# Side-chain swaps in a nanobody against a cupin protein

A tryptophan on a β-strand, with nonpolar neighbours nearby and acidic loops beyond, marked the binding site on the target, a cupin domain-containing protein from Burkholderiaceae. The binder was a nanobody (VHH). All structures and binding effects described here were computed, and none was measured.

Target sequence: MGLVTVDDRQRYAIDARDWMPMKIGEAALPGFFWIPVSGDESGAWASYWMKLEPGARSVMHRHGATELLLILEGVFSDADGADYHAGEVVTYAAGSTHSSYSATGCIVLVVTAADSRVAA

Starting nanobody: QVQLVESGGGSVQAGGSLRLSCAASGSIDSINIIGWFRQAPGKEREGVAALNIGYGRTYYADSVKGRFTVSLDNAKNTVYLQMNSLKPEDTALYYCAASFAIVGAWNDPDAMDYWGQGTQVTVSA

Backbone model:
């Protein structure tokens, strides 16, 4: 049994890297940005911070796997009018579709095992 | 628009080495996954090796581990595939492919958003 060492842990900070623009396939997501956090070495799942600028709205998309969002700042909104605030967690079932937006902007942590795809 | 242009293919005897290059140009800022697929005649296209740029990971098919190395030269926007100890079964058309996907499978052709035209590698017994 081994205790945690420096080699066994990794710290991530939002200000340690630049935000990268986000897309779903060829579809641009204006005002959506991401920063990698951690993921399985085999690529089976990943986590990242996601930032929405004020007024950003996604295309309709289908989740490829269960997607978990933890709201860190601001308000994350679904097109049906649901709002989620800092400290809340929302999950989306695999195969579900929605579009999302943030009137005020937000930062969230995302964990998932598959990327979303554009939905009709 | 992203353009991927492969070069470096050719003929070599078994045990030899080749290095493939894939030069990427255009709107490449959001590419996260970039790598190599191959297709032998009569077979399905298969993933060979890839980089996940955001997470800093490399992936290899079991059949090439220890013999092939994928690498990136950011200054030249070029991805390389160093192929050592080549075998006749490595004979195939090799394609560079790239994706914007954050979590997408590195070895799934349907997850790729852009493809190069391919470069032929032929390994004689």
């Amino acid at each position: 049994m081994g205790l945690v060492t420096v080699d066994d842990r990794q710290r991530y900070a939002i200000d340690a890297r630049d935000w990268m623009p986000m897309k779903i396939g060829e579809a641009a997501l204006p005002g959506f940005f991401w920063i990698p956090v951690s993921g399985d070495e085999s690529g089976a799942w990943a986590s990242y911070w996601m930032k929405l600028e004020p007024g950003a709205r996604s295309v309709m998309h289908r989740h490829g796997a269960t997607e978990l969002l933890l709201i860190l700042e601001g308000v994350f909104s679904d097109a049906d009018g649901a709002d989620y605030h800092a400290g809340e967690v929302v999950t989306y079932a695999a195969g579900s579709t929605h579009s999302s937006y943030s009137a005020t902007g937000c930062i969230v942590l995302v964990v998932t095992a598959a990327d979303s795809r554009v939905a009709a | 628009q992203v353009q991927l242009v492969e070069s470096g293919g050719g003929s070599v005897q078994a045990g030899g080495s080749l290095r493939l290059s894939c030069a990427a140009s255009g709107s490449i800022d959001s590419i996260n996954i970039i790598g190599w697929f191959r297709q032998a005649p009569g077979k399905e296209r298969e993933g060979v090796a890839a980089l996940n740029i955001g997470y800093g990971r490399t992936y290899y098919a079991d059949s090439v581990k220890g013999r092939f190395t994928v690498s990136l030269d950011n200054a030249k926007n070029t991805v390389y595939l160093q192929m050592n100890s080549l075998k006749p079964e490595d004979t195939a058309l090799y394609y560079c492919a790239a994706s914007f996907a954050i979590v997408g499978a590195w070895n799934d052709p349907d997850a790729m958003d852009y493809w190069g035209q391919g470069t032929q590698v032929t390994v004689s017994a």

Residues are numbered sequentially along each chain, not by an antibody scheme. Every swap was in the nanobody, and each variant was compared with the template, meaning the best design so far.

Variant 1 changed Tyr55 to Trp in CDR2 and Phe100 to Tyr in CDR3. Tyr55 had rested on target Trp34, Pro36, Ser38 and Ala46 and hydrogen-bonded to the Ser47 backbone, while Phe100 had touched target Lys23 and Gly25. The mutant was predicted to bind less avidly than the template and was dropped. Trp55 bonded to the target's Val37 backbone instead and lost Ser38, while Tyr100 added a hydrogen bond to target Lys23. The bulkier indole may have fitted poorly, though either swap could have been responsible.

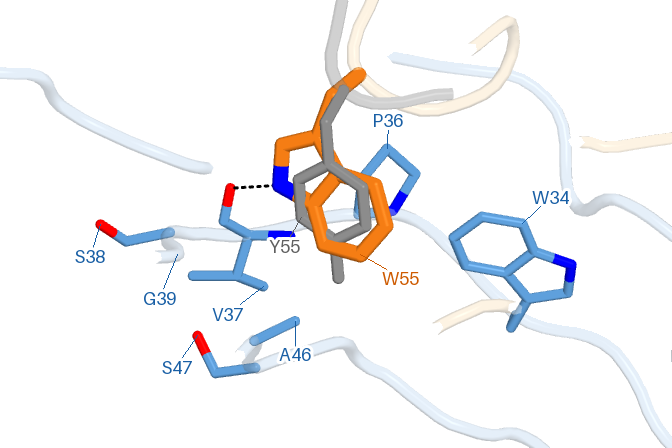
Tyr55 to Trp near target Trp34, Pro36, Val37 and Ser47, with the old side chain gray, the new one orange and target residues blue. Throughout, dashed lines are the polar contacts of just the one model drawn; some don't hold up in repeat predictions, and the text doesn't count them.

Variant 2 changed Gly54 to Asn and Tyr55 to Phe in CDR2, and Ile102 to Arg in CDR3. The Gly54 backbone had bonded to target Arg17, Tyr55 had covered the target's Trp34 patch, and Ile102 had touched target Trp34 and Tyr48. In silico, the swaps raised affinity, and this became the template. Asn54 met target Met20 and Trp34, and Phe55 kept most of the tyrosine's packing. Arg102 lay along target Met22 and Trp34, bonded to the Lys23 backbone and formed a salt bridge with Asp115. Arginine plausibly suited a spot offering nonpolar surface for its stem and an acid for its tip.

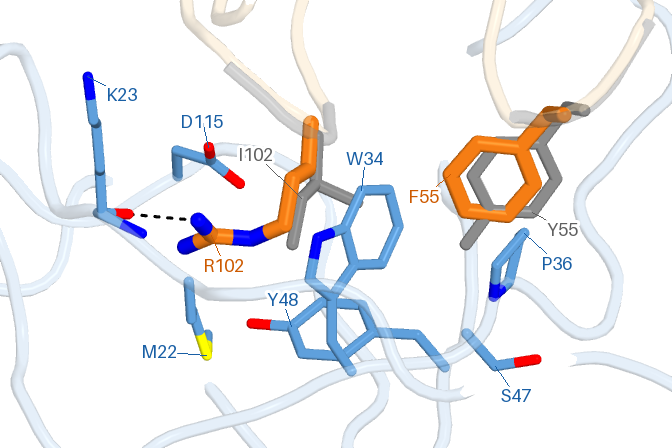
Tyr55 to Phe and Ile102 to Arg, with target Met22, Lys23, Trp34, Pro36 and Asp115.

Variant 3 changed Asn54 to Asp, Phe55 to Ser and Tyr59 to Ser, all in CDR2. Asn54 and Phe55 had shared target Trp34, and Tyr59 had leaned on target Ser42 and Gly43. Binding was predicted to be far poorer, so the template stayed. The complex could not be modelled reliably, leaving the new contacts unknown. Stripping away aromatic surface while adding an acid beside nonpolar residues was a possible cause.

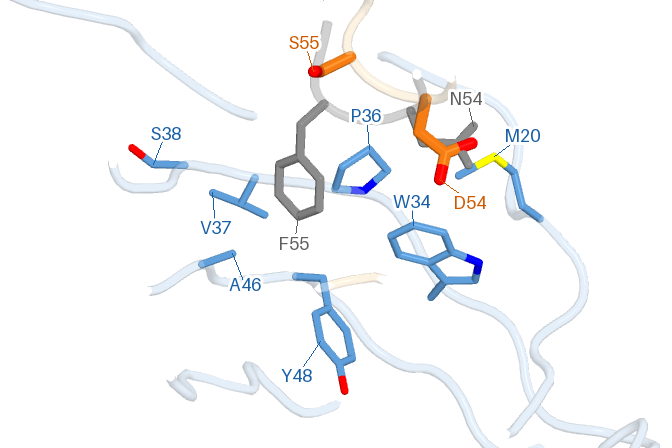
Asn54 to Asp and Phe55 to Ser, with target Met20, Trp34, Pro36 and Ala46.

Variant 4 changed Arg57 to Tyr in CDR2 and Gly104 to Pro in CDR3. Arg57 had touched target Gly39, and Gly104 had only grazed target Gly43, Ala113 and Ala114. There was reason to expect weaker binding, and neither swap was kept. Tyr57 bonded to the target's Gly39 backbone and Pro104 met target Gly43, but nanobody Val103 lost its main-chain pairing with target Asp115. Proline's rigid ring may have strained that part of the loop.

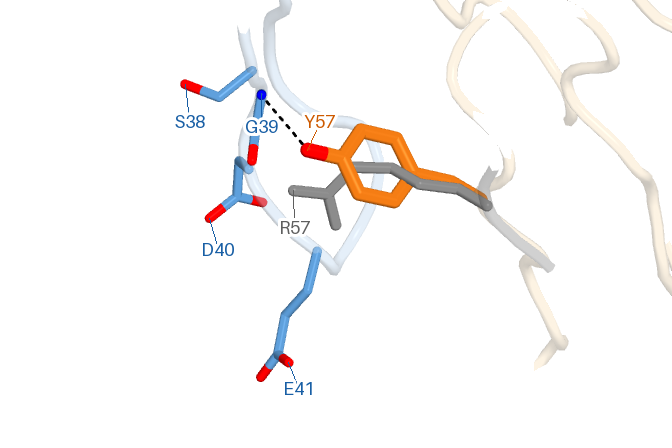
Arg57 to Tyr beside target Ser38, Gly39, Asp40 and Glu41.

Variant 5 changed Phe55 to Trp and Phe100 to Trp. Phe55 had covered target Trp34, Pro36, Ala46 and Ser47, and Phe100 had lain against target Gly25 and Glu26. The mutant was expected to bind less avidly and was set aside. Trp55 again bonded to the target's Val37 backbone, and Trp100 reached target Ile24, Gly25 and Arg117. Hydrogen bonds from nanobody Ser30 to target Lys23 and from nanobody Val103 to target Asp115 disappeared, suggesting that the larger rings disturbed the surrounding fit.

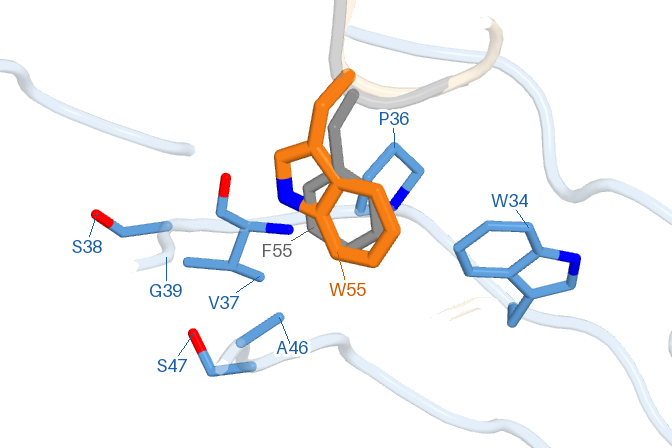
Phe55 to Trp among target Trp34, Pro36, Val37, Ala46 and Ser47.

Variant 6 changed Arg57 to Lys and, in CDR3, Val103 to Leu. Arg57 had touched target Gly39, while Val103 had nestled among target Ala46, Tyr48, Thr112, Ala113 and Ala114, its backbone bonded to Asp115. In silico, the pair lowered affinity, and the template stood. Lys57 only brushed target Glu41. Leu103 kept the valine's packing partners but lost the bonds to target Asp115, perhaps because its longer side chain pushed the backbone outward.

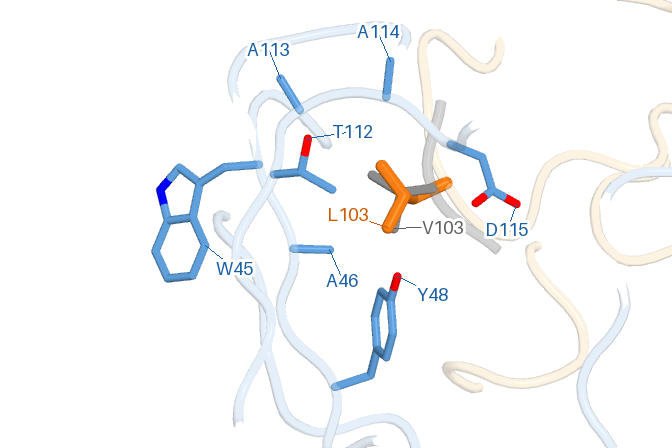
Val103 to Leu among target Ala46, Tyr48, Thr112, Ala114 and Asp115.

Variant 7 changed Ala101 to Gly and Arg102 to Asp in CDR3. Both original residues had touched target Asp115, and Arg102 had also engaged target Met22, Lys23 and Trp34. With these swaps, predicted binding was much poorer, and they were discarded. No trustworthy arrangement of the complex emerged. An acid in place of the arginine would probably repel target Asp115, and glycine may have loosened the loop.

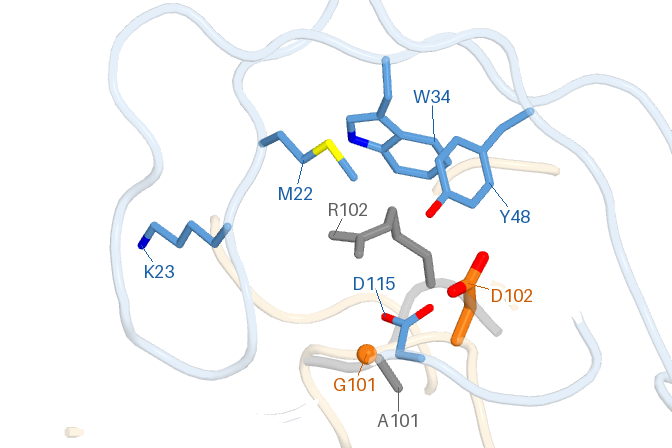
Arg102 to Asp and Ala101 to Gly, overlaid on the template's pose, with target Met22, Trp34 and Asp115.

Variant 8 changed Arg57, Phe100 and Arg102 each to Leu. Their target partners had included Gly39 for Arg57, Gly25 and Glu26 for Phe100, and Met22, Lys23 and Asp115 for Arg102. There was reason to expect weaker binding, so the template was retained. Leu57 and Leu100 preserved the old contacts. Leu102 touched target Trp34, Tyr48 and Asp115, but the salt bridge and the bond to target Lys23 were gone, a loss that nonpolar packing apparently could not repay.

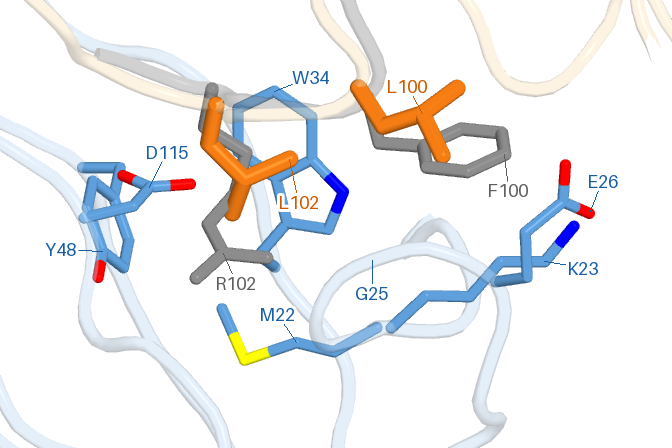
Arg102 to Leu and Phe100 to Leu, with target Gly25, Glu26, Trp34, Tyr48 and Asp115.

Variant 9 changed Arg57 to Leu, Arg102 to Leu and, further along CDR3, Trp106 to Ser. Arg57 had met target Gly39, Arg102 had paired with target Asp115, and Trp106 had skimmed target Ser42. This mutant was predicted to bind less avidly and was not carried forward. Leu57 kept its contact, and Ser106 made a main-chain bond with target Ser42. The missing salt bridge at position 102 was again a likely cost, along with nanobody Val103's lost main-chain pairing with target Asp115.

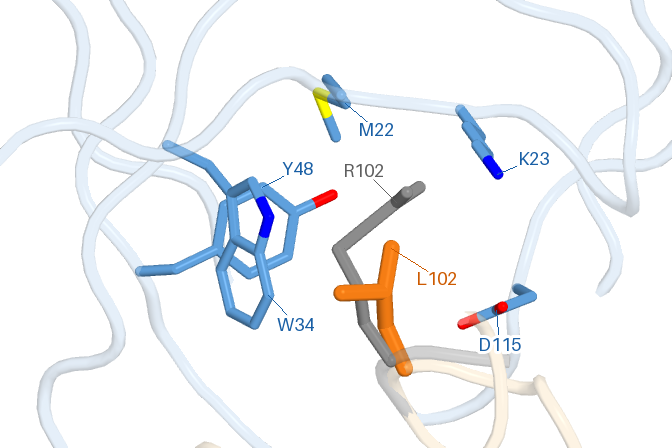
Arg102 to Leu near target Met22, Lys23, Trp34 and Asp115.

Variant 10 changed Ala101 to Ile, Gly104 to Val and Ala111 to Gly, all in CDR3. Ala101 had rested on target Asp115, Gly104 had grazed target Gly43, Ala113 and Ala114, and Ala111 had just reached target Arg117. In silico, affinity fell, and the template stayed. Ile101 touched target Asp115 and Arg117, Val104 made a main-chain bond with target Gly43, and Gly111 had no lasting partner. Contacts elsewhere were both gained and lost, offering no clear explanation.

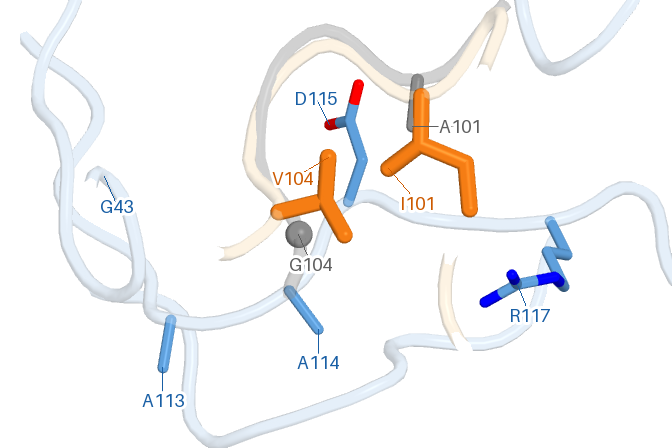
Gly104 to Val and Ala101 to Ile, with target Gly43, Asp115 and Arg117.

Variant 11 changed Arg57 to Leu and Phe100 to Leu, replacing the residue beside target Gly39 and the one beside target Gly25 and Glu26. Binding was predicted to be comparable, and the template was unchanged. The leucines kept those contacts, suggesting that neither the charge nor the ring was essential. Variant 8 differed from this one only by Arg102 to Leu, which tied its predicted loss to that swap.

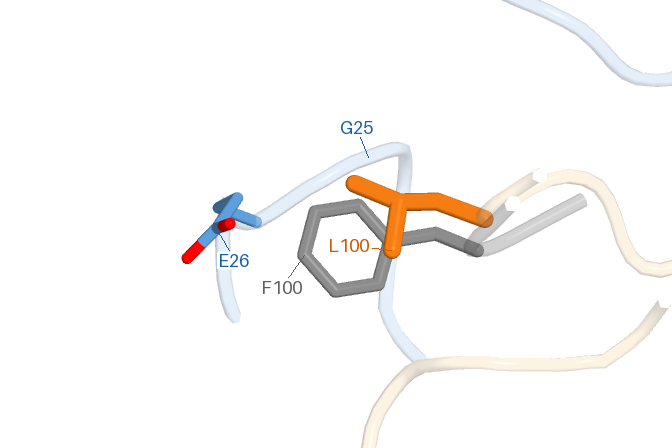
Phe100 to Leu beside target Gly25 and Glu26.

Variant 12 changed Ala101 to Asp and Ala105 to Arg in CDR3. Ala101 had touched target Asp115, whereas Ala105 had made no consistent contact. There was reason to expect stronger binding, and this became the template. Asp101 formed a salt bridge with target Arg117, although it also sat near the like charge of target Asp115. Arg105 found no stable partner. The bridge may have outweighed the repulsion, but a longer-range attraction between Arg105 and the target's acidic loop could also have helped.

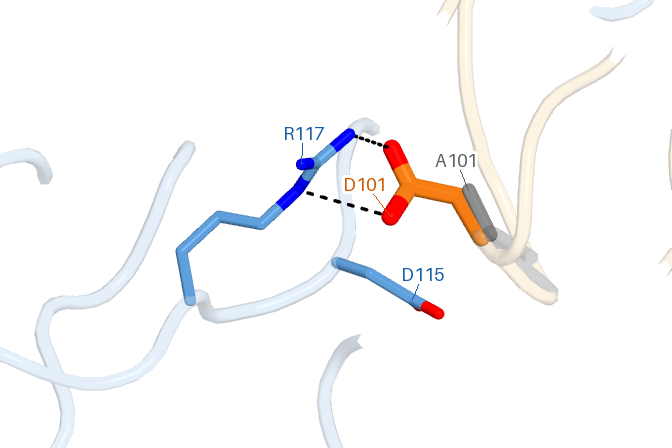
Ala101 to Asp beside target Asp115 and Arg117.

Variant 13 changed Tyr59 to Pro in CDR2, and Phe100 to Leu and Met112 to Tyr in CDR3. Tyr59 had touched target Ser42 and Gly43, Phe100 had touched target Gly25 and Glu26, and Met112 had lacked a regular target partner. The mutant was predicted to bind more avidly and took over as the template. Pro59 only brushed target Glu41, Leu100 kept the old contacts, and Tyr112 made no lasting ones. Nanobody Arg105 gained a hydrogen bond to target Ser42, as did the nanobody's Gln1 backbone to target Glu26, while some other contacts lapsed. The benefit may therefore have come indirectly, through resettled loops.

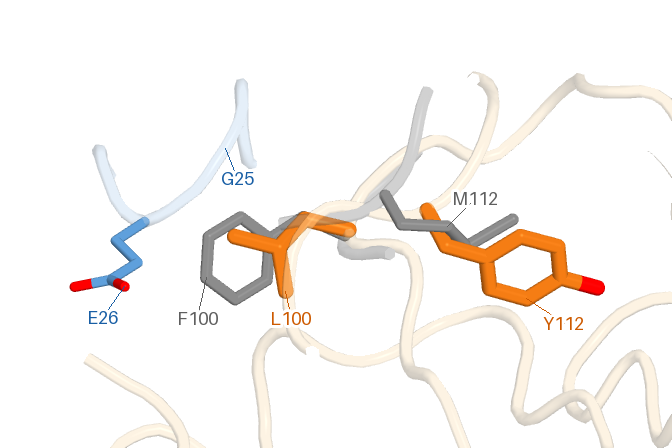
Phe100 to Leu and Met112 to Tyr, with target Gly25 and Glu26.

Variant 14 changed Asn32 to Lys in CDR1, Pro59 to Thr and Val103 to Leu. Asn32 and Pro59 had lightly touched target Trp34 and Glu41, respectively, while Val103 had sat among target Trp45, Ala46 and Thr112 through Ala114. Predicted binding was far poorer, and the template stood. The nanobody could not be placed with any certainty. Leucine may have crowded its niche, as suspected in variant 6, but the other swaps could have contributed to this larger loss.

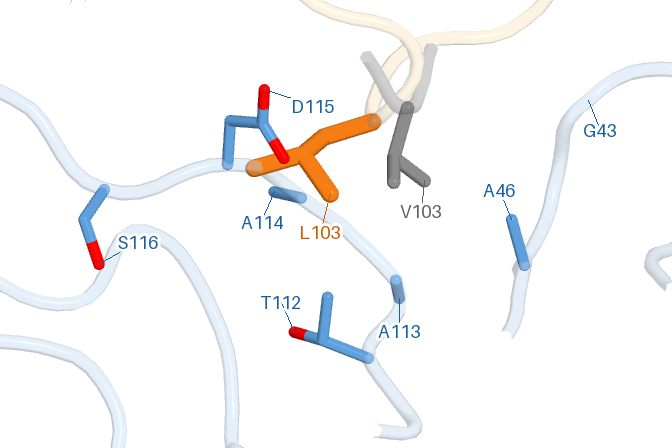
Val103 to Leu, overlaid on the template's pose, with target Ala46, Thr112, Ala114 and Asp115.

Variant 15 changed Asn54 to Gly, Arg102 to Pro and Gly104 to Val. Asn54 had engaged target Arg17, Met20 and Trp34, Arg102 had held target Met22, Lys23, Trp34, Tyr48 and Asp115, and Gly104 had grazed target Ser42 and Gly43. In silico, the swaps lowered affinity, and they were dropped. Gly54 and Val104 made only glancing contacts, Pro102 kept just target Trp34, and nanobody Asp101 lost its bridge to target Arg117. Proline has neither a charge nor a backbone NH, which probably explained part of the loss.

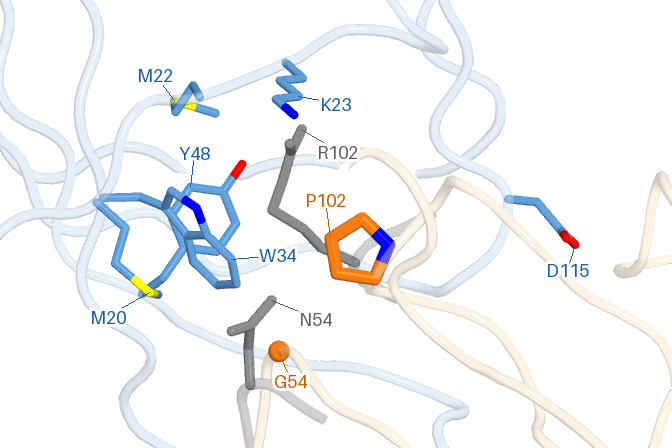
Arg102 to Pro and Asn54 to Gly, with target Met20, Met22, Trp34 and Asp115.

The best design overall was variant 13, predicted to bind far better than the starting nanobody, with a confidently modelled interface. It carried Gly54 to Asn, Tyr55 to Phe, Tyr59 to Pro, Phe100 to Leu, Ala101 to Asp, Ile102 to Arg, Ala105 to Arg and Met112 to Tyr.

Final nanobody: QVQLVESGGGSVQAGGSLRLSCAASGSIDSINIIGWFRQAPGKEREGVAALNINFGRTPYADSVKGRFTVSLDNAKNTVYLQMNSLKPEDTALYYCAASLDRVGRWNDPDAYDYWGQGTQVTVSA

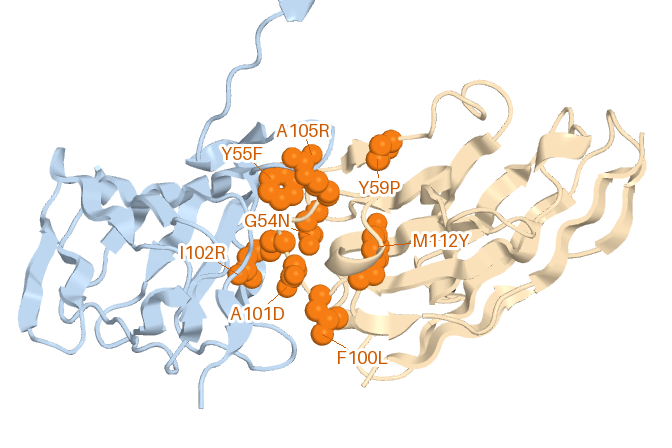
The final complex, with the target pale blue, the nanobody pale orange and side chains that differ from the start as orange spheres.

The predictions favored a binder that covered target Trp34 and complemented the charges of target Asp115 and Arg117. The clearest preference was for arginine at nanobody position 102, combining packing with a salt bridge. The others rested on grouped swaps: asparagine at 54 and phenylalanine at 55 against target Trp34, an acid at 101 facing target Arg117, a compact valine at 103, glycine at 104, and arginine at 105 by target Ser42. Nanobody positions 57 and 100 tolerated leucine, while Pro59 and Tyr112 accompanied a gain without an evident direct role. The predictions disfavored designs with tryptophan or serine at 55, rings larger than phenylalanine's at 100, extra bulk at 103 or 104, or leucine, proline or aspartate at 102.